# Fitting a nanobody to the Veg protein

A lone histidine sits on a helix of the Veg protein, in a patch where valines and leucines mix with charged side chains. This protein, from the Terrabacteria group, is our target, and the binder is a nanobody with three variable loops, CDR1 to CDR3.

The target sequence, which may be one domain of the protein: MMKQMDVNKVRNAVKSHTGKKVKVRINRGRHRIDETIGVISETYPSIFLVKTQGNSDMPVRTMSYSYTDVLTKDVQLILCR

The starting nanobody: QVQLVESGGGLVQPGGSLRLSCAASRSLGGILYVGWYRQAPGKERESVASHRLGGGTSYADSVKGRFTISRDNAKNTVYLQMNSLKPEDTAVYYCTTRRLFEEEPSWGQGTQVTVSS

A model of the two together, with the target as the first chain:
């Protein structure tokens, strides 16, 4: 059962890391874990945005994640050095 | 890294009580998980009690109704109240936390609990 106060705690932590570079680890099931590196760019009441680095063939992408997914551990945020 | 220091262990008779404390060296803000594990000689480390942000509190079946996890955020301290202790509870007890934005959990060095007549 998700409490709004738990969502608020995650939102506040993510907001305090706006502008920070993070590794986003996503469990996709079937023993697959994807990792993406990006910067937390914006925070909204229920979601936050991460801008990923592009390469010569791919543009910078903006990804969105919910604070609920962080609570359920479908999305793990790791601060980059 | 958060340093965790457990205290409150000792020798106690069966049926007795102990309260373990786990003091954190830094604020526990952003904690995703806090828990207590124990390891008896010759056995693997096992979860005893835990509290997960968004997931509530869990206890091992062997300690339900006897142990209570709690915390005091102002003191950056986590507690394990252990009542009705049994010889089977004899182990080294470890505190662990995982913060948001950290890849690996932090562990304390452990405190010995011995339940013997």
């Amino acid at each position: 059962m998700m409490k709004q106060m738990d969502v608020n705690k995650v939102r506040n932590a993510v907001k305090s890391h706006t502008g920070k570079k993070v590794k986003v680890r996503i469990n996709r099931g079937r023993h697959r874990i994807d990792e993406t590196i990006g910067v937390i760019s914006e925070t909204y009441p229920s979601i936050f945005l991460v801008k990923t680095q592009g390469n010569s063939d791919m543009p910078v992408r903006t990804m969105s994640y919910s604070y609920t997914d962080v609570l359920t551990k479908d999305v793990q945020l790791i601060l980059c050095r | 890294q958060v340093q965790l220091v457990e205290s409150g262990g000792g020798l106690v008779q069966p049926g007795g009580s102990l309260r373990l404390s786990c003091a954190a060296s830094r604020s526990l803000g952003g904690i995703l998980y806090v828990g207590w594990y124990r390891q008896a000689p010759g056995k693997e480390r096992e979860s005893v009690a835990s509290h997960r942000l968004g997931g509530g509190t869990s206890y091992a079946d062997s300690v339900k109704g006897r142990f209570t996890i709690s915390r005091d955020n102002a003191k950056n301290t986590v507690y394990l109240q252990m009542n009705s202790l049994k010889p089977e509870d004899t182990a080294v007890y470890y505190c662990t936390t995982r913060r948001l934005f950290e890849e690996e959990p932090s562990w304390g060095q452990g405190t010995q609990v011995t339940v013997s007549s």

Numbering runs sequentially along each chain rather than following an antibody scheme. The histidine is the target's H17, and the site also takes in D6, K9, V10, A13, V70 and L71 on helices, R25, L77, I78 and L79 on strands, and K73 on a loop.

Every structure and outcome here is a computed view of the interface, with nothing measured in a lab. Each mutant is made from, and compared with, the best design so far, called the parent. Edits are always to the binder.

## 1. L32W/L100I

Two leucines change, L32 in CDR1 and L100 in CDR3. The starting design has no reliable docked position, so neither has known contacts.

The L32W/L100I variant looks like a better binder in the prediction, and becomes the parent. W32 lies against the target's V70, L71 and K73, while I100 meets V10. A broad indole ring plausibly suits two hydrophobic side chains and a lysine's carbon stem, though either edit could be behind the gain.

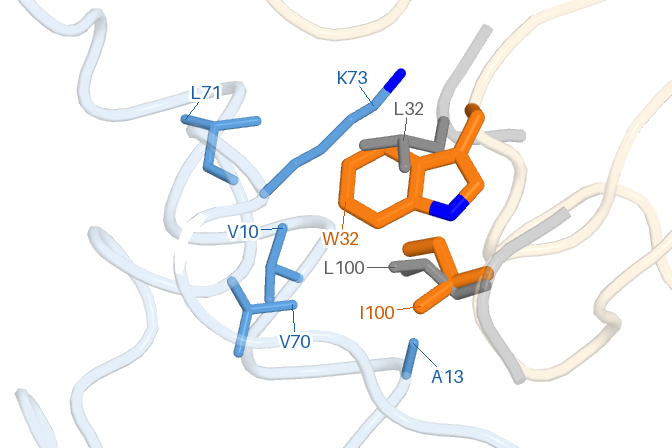
L32W/L100I near the target's V10, V70, L71 and K73, with old side chains in gray, new ones in orange and target residues in blue. In every panel, a dashed line is a polar contact in that particular model; only those that persist from model to model count as bonds in the text.

## 2. G30T/L53A

G30 in CDR1 only grazes the target's A13. L53 in CDR2 rests on D6, K9 and L71.

Predicted affinity falls far below the parent's, and the mutant has no dependable pose. Alanine may be too short to span L53's three partners, and threonine restricts a backbone that glycine left flexible. Either could be responsible.

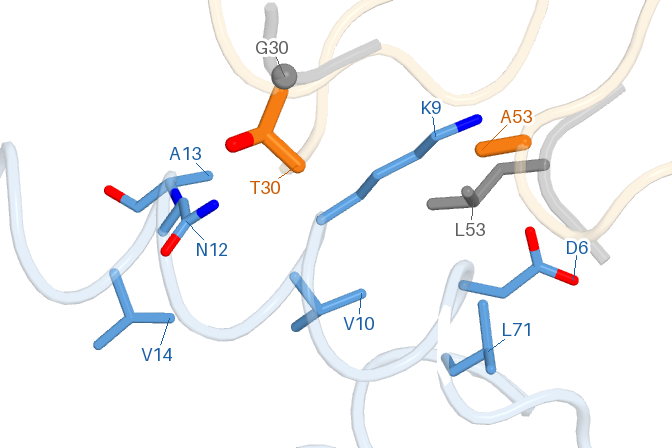
G30T/L53A laid onto the parent's pose, near the target's D6, K9, A13 and L71.

## 3. F101L

F101 in CDR3 contacts the target's A13, V14, H17, V22, I40 and L77, and forms a backbone-to-backbone hydrogen bond with L79.

With F101L, the binder is expected to bind more tightly, and the edit is carried forward. L101 keeps H17, L77 and the hydrogen bond, but touches less of the target. The contacts alone don't explain the gain; perhaps a smaller hydrophobic side chain lets the loop settle more comfortably.

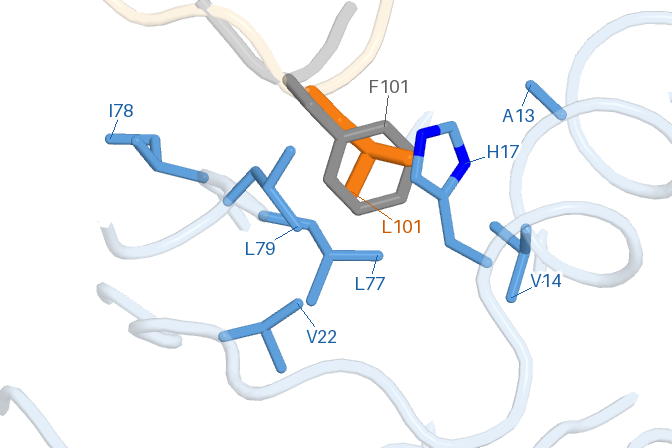
F101L beside the target's A13, H17, L77 and L79.

## 4. W32L/T57P

W32, which covers the target's V70, L71 and K73, returns to leucine. T57 in CDR2, with no lasting target contact, becomes proline.

This variant looks like a far worse binder than the parent, with no clear placement in the model. Leucine offers less surface than tryptophan, and proline could distort CDR2. This mutant cannot separate the two effects.

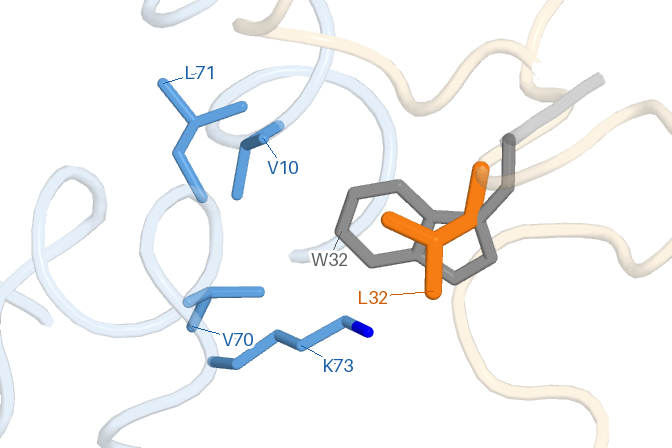
W32L beside the target's V70, L71 and K73.

## 5. W32H/L101N

W32 sits on the target's V70, L71 and K73, and L101 on H17 and L77. Both become more polar.

Modelled affinity drops sharply, and no trustworthy pose remains. Histidine is a smaller ring than tryptophan, while asparagine is near leucine in size but prefers hydrogen-bonding partners. The likely cost is hydrophobic packing at one or both positions.

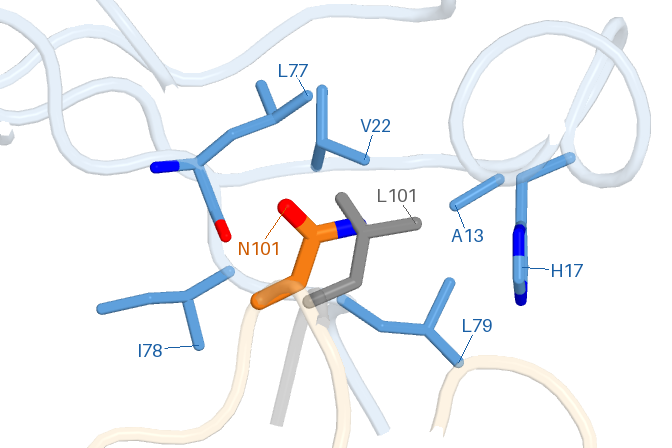
L101N laid onto the parent's pose, near the target's H17, L77 and L79.

## 6. I100A/L101W

In CDR3, I100 now touches the target's V10 and A13, and L101 leans on H17 and L77. One shrinks as the other grows.

With I100A/L101W, the binder is expected to bind much less tightly, and its position becomes uncertain. Alanine may leave a gap over the helix, or tryptophan may crowd the space between helix and strand. Bulk apparently cannot simply be traded between these neighbours.

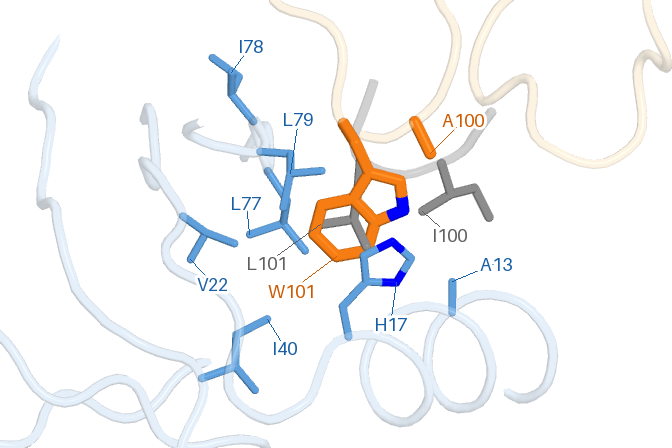
I100A/L101W near the target's A13, H17, V22 and L77.

## 7. G54L

G54 in CDR2 brushes the target's D6. Leucine adds a branched side chain where there was none.

The G54L variant looks like a much weaker binder in the prediction, which finds no convincing way to dock it. Leucine's forked end may be awkward to accommodate so close to the helix carrying D6, although the contacts do not establish a cause.

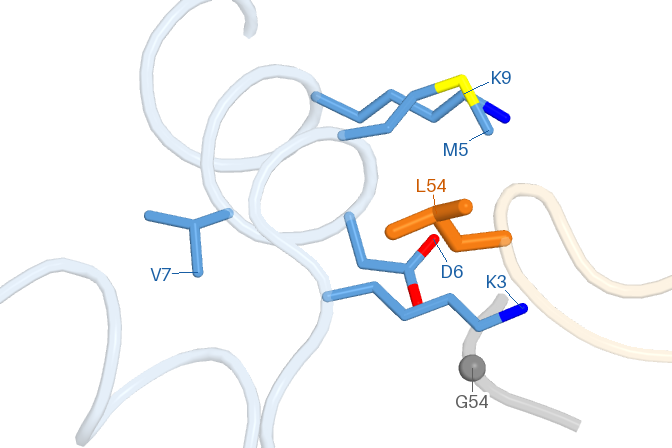
G54L laid onto the parent's pose, near the target's M5, D6 and K9.

## 8. I100Y

I100, resting on the target's V10 and A13, is exchanged for an aromatic residue.

Predicted affinity is greatly diminished, and the pose is no longer reliable. V10 and A13 offer a small nonpolar surface, which probably suits compact isoleucine better than tyrosine's long ring and polar hydroxyl.

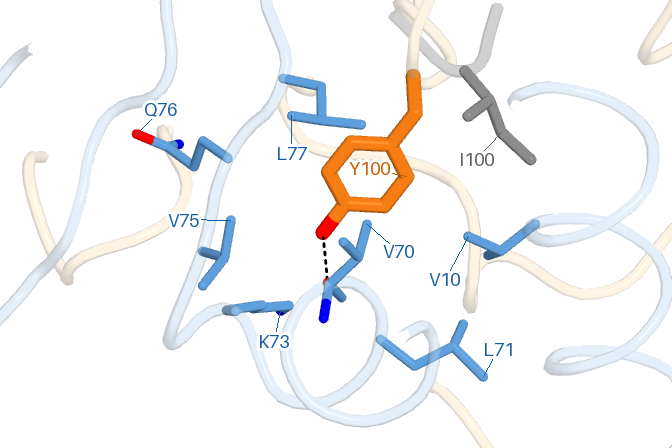
I100Y near the target's V10, V70, L71 and L77.

## 9. L53Y/L101K

L53 nestles against the target's D6, K9 and L71. L101 contacts H17 and L77 and hydrogen-bonds to the backbone of L79.

With L53Y/L101K, the binder is expected to bind far less tightly, and it has no settled pose. Tyrosine may be too bulky for its spot, and lysine brings a charge to a largely hydrophobic one. The loss cannot be assigned to either alone.

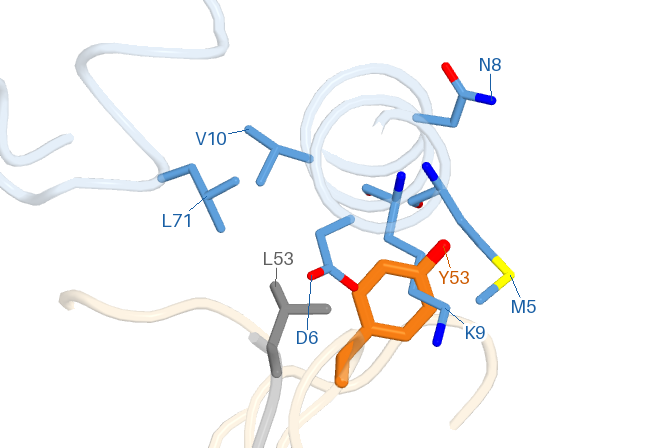
L53Y laid onto the parent's pose, near the target's D6, K9 and L71.

## 10. W32L

This time only W32 changes, at its seat on the target's V70, L71 and K73.

The W32L variant looks like a far worse binder, and the model cannot place it with confidence. This edit is therefore enough to account for the loss in mutant 4. Leucine is hydrophobic too, so tryptophan's advantage probably lies in its large, flat surface.

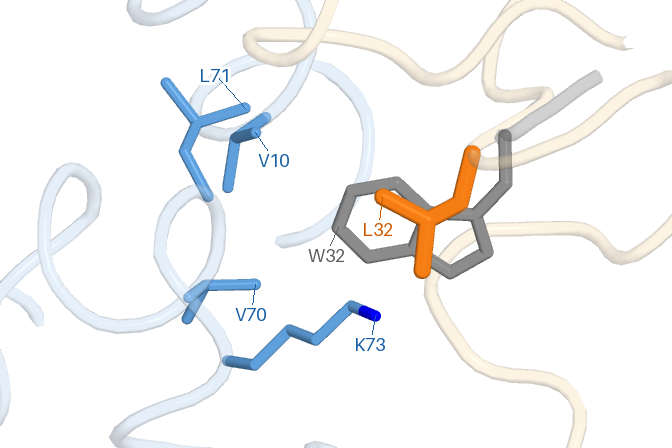
W32L near the target's V10, V70, L71 and K73.

## 11. L101D

L101, lying against the target's H17 and L77 with its backbone bonded to L79, becomes acidic.

Computed affinity falls steeply, leaving no credible pose. Aspartate can sometimes pair with histidine, but here the cost of taking a charge out of water beside L77 probably outweighs any such benefit.

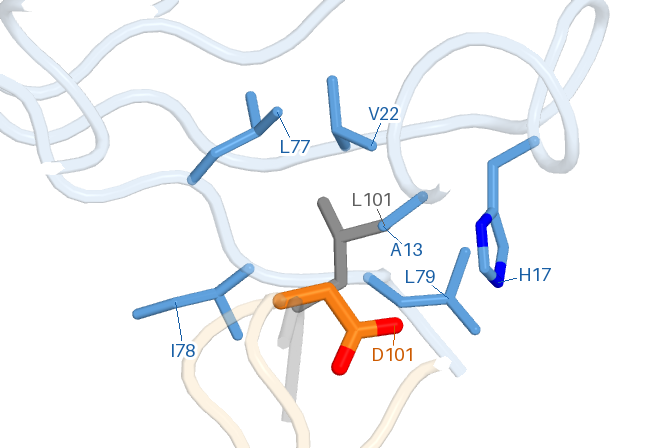
L101D laid onto the parent's pose, near the target's H17, L77 and L79.

## 12. G29D/G54M

Two glycines gain side chains. G29 in CDR1 has no persistent target contact, and G54 lightly touches the target's D6.

With G29D/G54M, the binder is expected to bind more tightly, making this the new parent. M54 packs against the target's D6 and L71, while D29 just reaches K9. Unbranched, flexible methionine may fit where leucine did not, and aspartate could add a weak attraction to the lysine. Neither edit is tested alone.

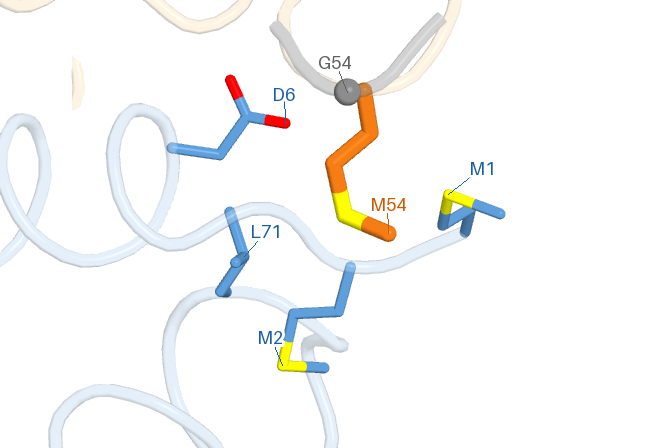
G54M near the target's M1, M2, D6 and L71.

## 13. V34M/T57S

Neither V34 in CDR1 nor T57 in CDR2 makes regular contact with the target.

The V34M/T57S variant looks like a much worse binder in the prediction. M34 and S57 also stay off the target, so contacts offer no explanation. One possibility is that the original side chains help support the binding loops.

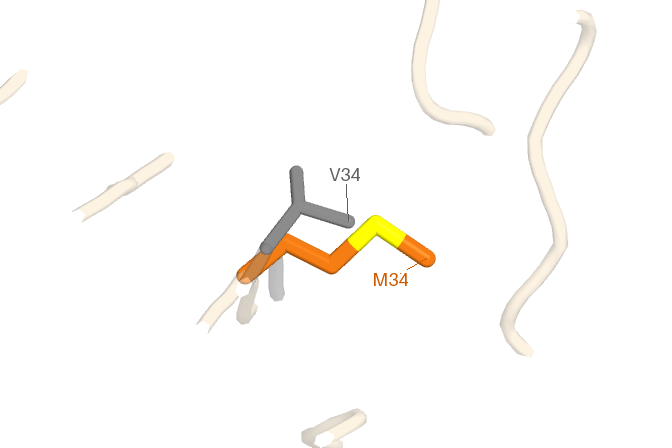
V34M, with no target residue close enough to be drawn.

## 14. D29R/E103Y

D29 makes glancing contact with the target's K9. E103 in CDR3 forms a salt bridge with R25 and rests on I78.

Predicted affinity is far lower than the parent's, and the docking becomes uncertain. Arginine would bring a positive charge near K9, and tyrosine cannot form the salt bridge. Both edits remove an acid facing a basic residue, so either or both may matter.

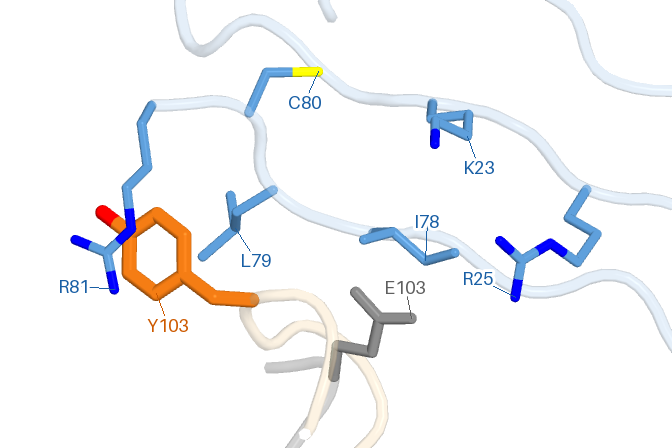
E103Y near the target's K23, R25 and I78.

## 15. L53I/L101F

L53, against the target's D6, K9 and L71, becomes its isomer. L101, now touching A13 as well as H17 and L77, returns to phenylalanine.

With L53I/L101F, the binder is expected to bind much less tightly, with no well-defined pose. Phenylalanine was already the less favored residue in mutant 3, but it still allowed docking. That casts some suspicion on isoleucine, which branches nearer the backbone, without isolating it.

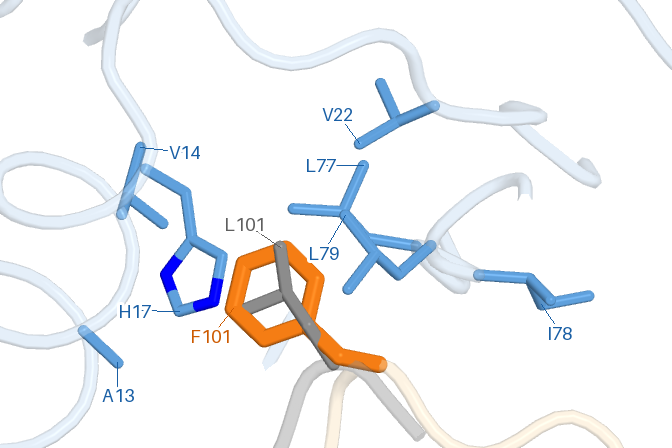
L101F beside the target's A13, V14, H17 and L77.

## 16. W32K/L53N

W32 and L53 both touch the target's L71, with W32 also on V70 and K73, and L53 on D6 and K9.

The W32K/L53N variant looks like a far weaker binder, and the model finds no firm placement. Together the edits probably strip the hydrophobic cover from L71, and K32 may also repel the target's K73.

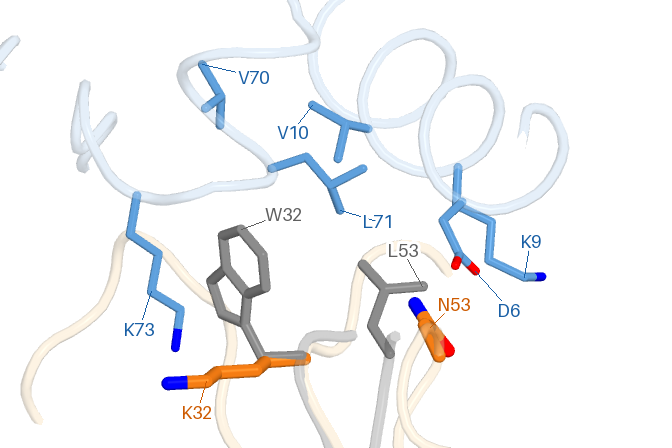
W32K/L53N laid onto the parent's pose, near the target's K9, V70, L71 and K73.

## 17. G55S/E104H

G55 in CDR2 and E104 in CDR3 both lack stable contacts with the target.

Predicted affinity improves over the parent, and both edits are kept. Neither new residue holds a contact of its own, but the binder's M54 gains a backbone hydrogen bond to the target's D6. Serine next door might adjust CDR2 to allow it, though a contribution from E104H cannot be excluded.

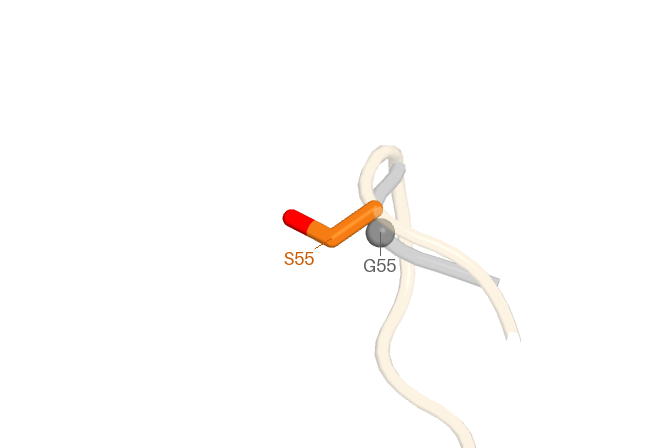
G55S, with no target residue near enough to be shown.

## What this target wants

The best design is mutant 17, carrying G29D/L32W/G54M/G55S/L100I/F101L/E104H. It has a confidently modelled interface and is predicted to bind far better than the start.

Its sequence: QVQLVESGGGLVQPGGSLRLSCAASRSLDGIWYVGWYRQAPGKERESVASHRLMSGTSYADSVKGRFTISRDNAKNTVYLQMNSLKPEDTAVYYCTTRRILEEHPSWGQGTQVTVSS

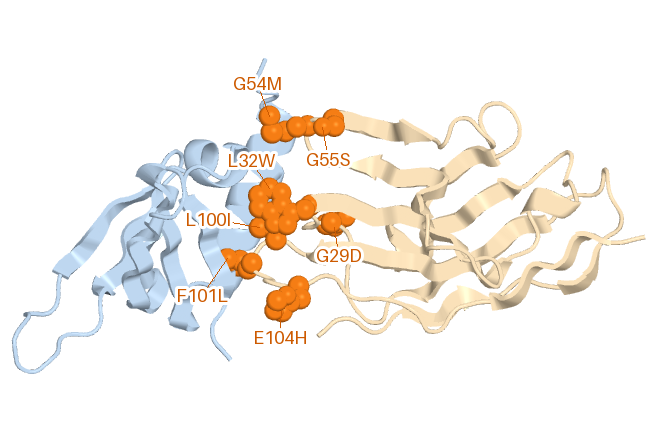
The final complex, with the target in pale blue, the binder in pale orange and side chains that differ from the start as orange spheres.

The predictions favor hydrophobic side chains of well-matched shape. Around the target's L71, that means a broad tryptophan at binder position 32, leucine at 53 and flexible methionine at 54, with a backbone hydrogen bond to the target's D6. The case for L53 is less direct, since it never changes alone.

In CDR3, they favor compact isoleucine at 100 over the target's V10 and A13, and leucine at 101 against H17 and L77, its backbone bonded to L79. Glutamate at 103 complements R25, though its contribution is not isolated.

The models argue against leucine at 32 or 54, tyrosine at 100 and aspartate at 101, and prefer leucine to phenylalanine at 101. Even changes away from the interface, as at 34 and 57 together, can be costly. Finally, the binder's framework R71 lies near the target's K9, and its R98 near K73. These like-charge pairs remain untested, but they suggest avoiding more positive charge near either lysine.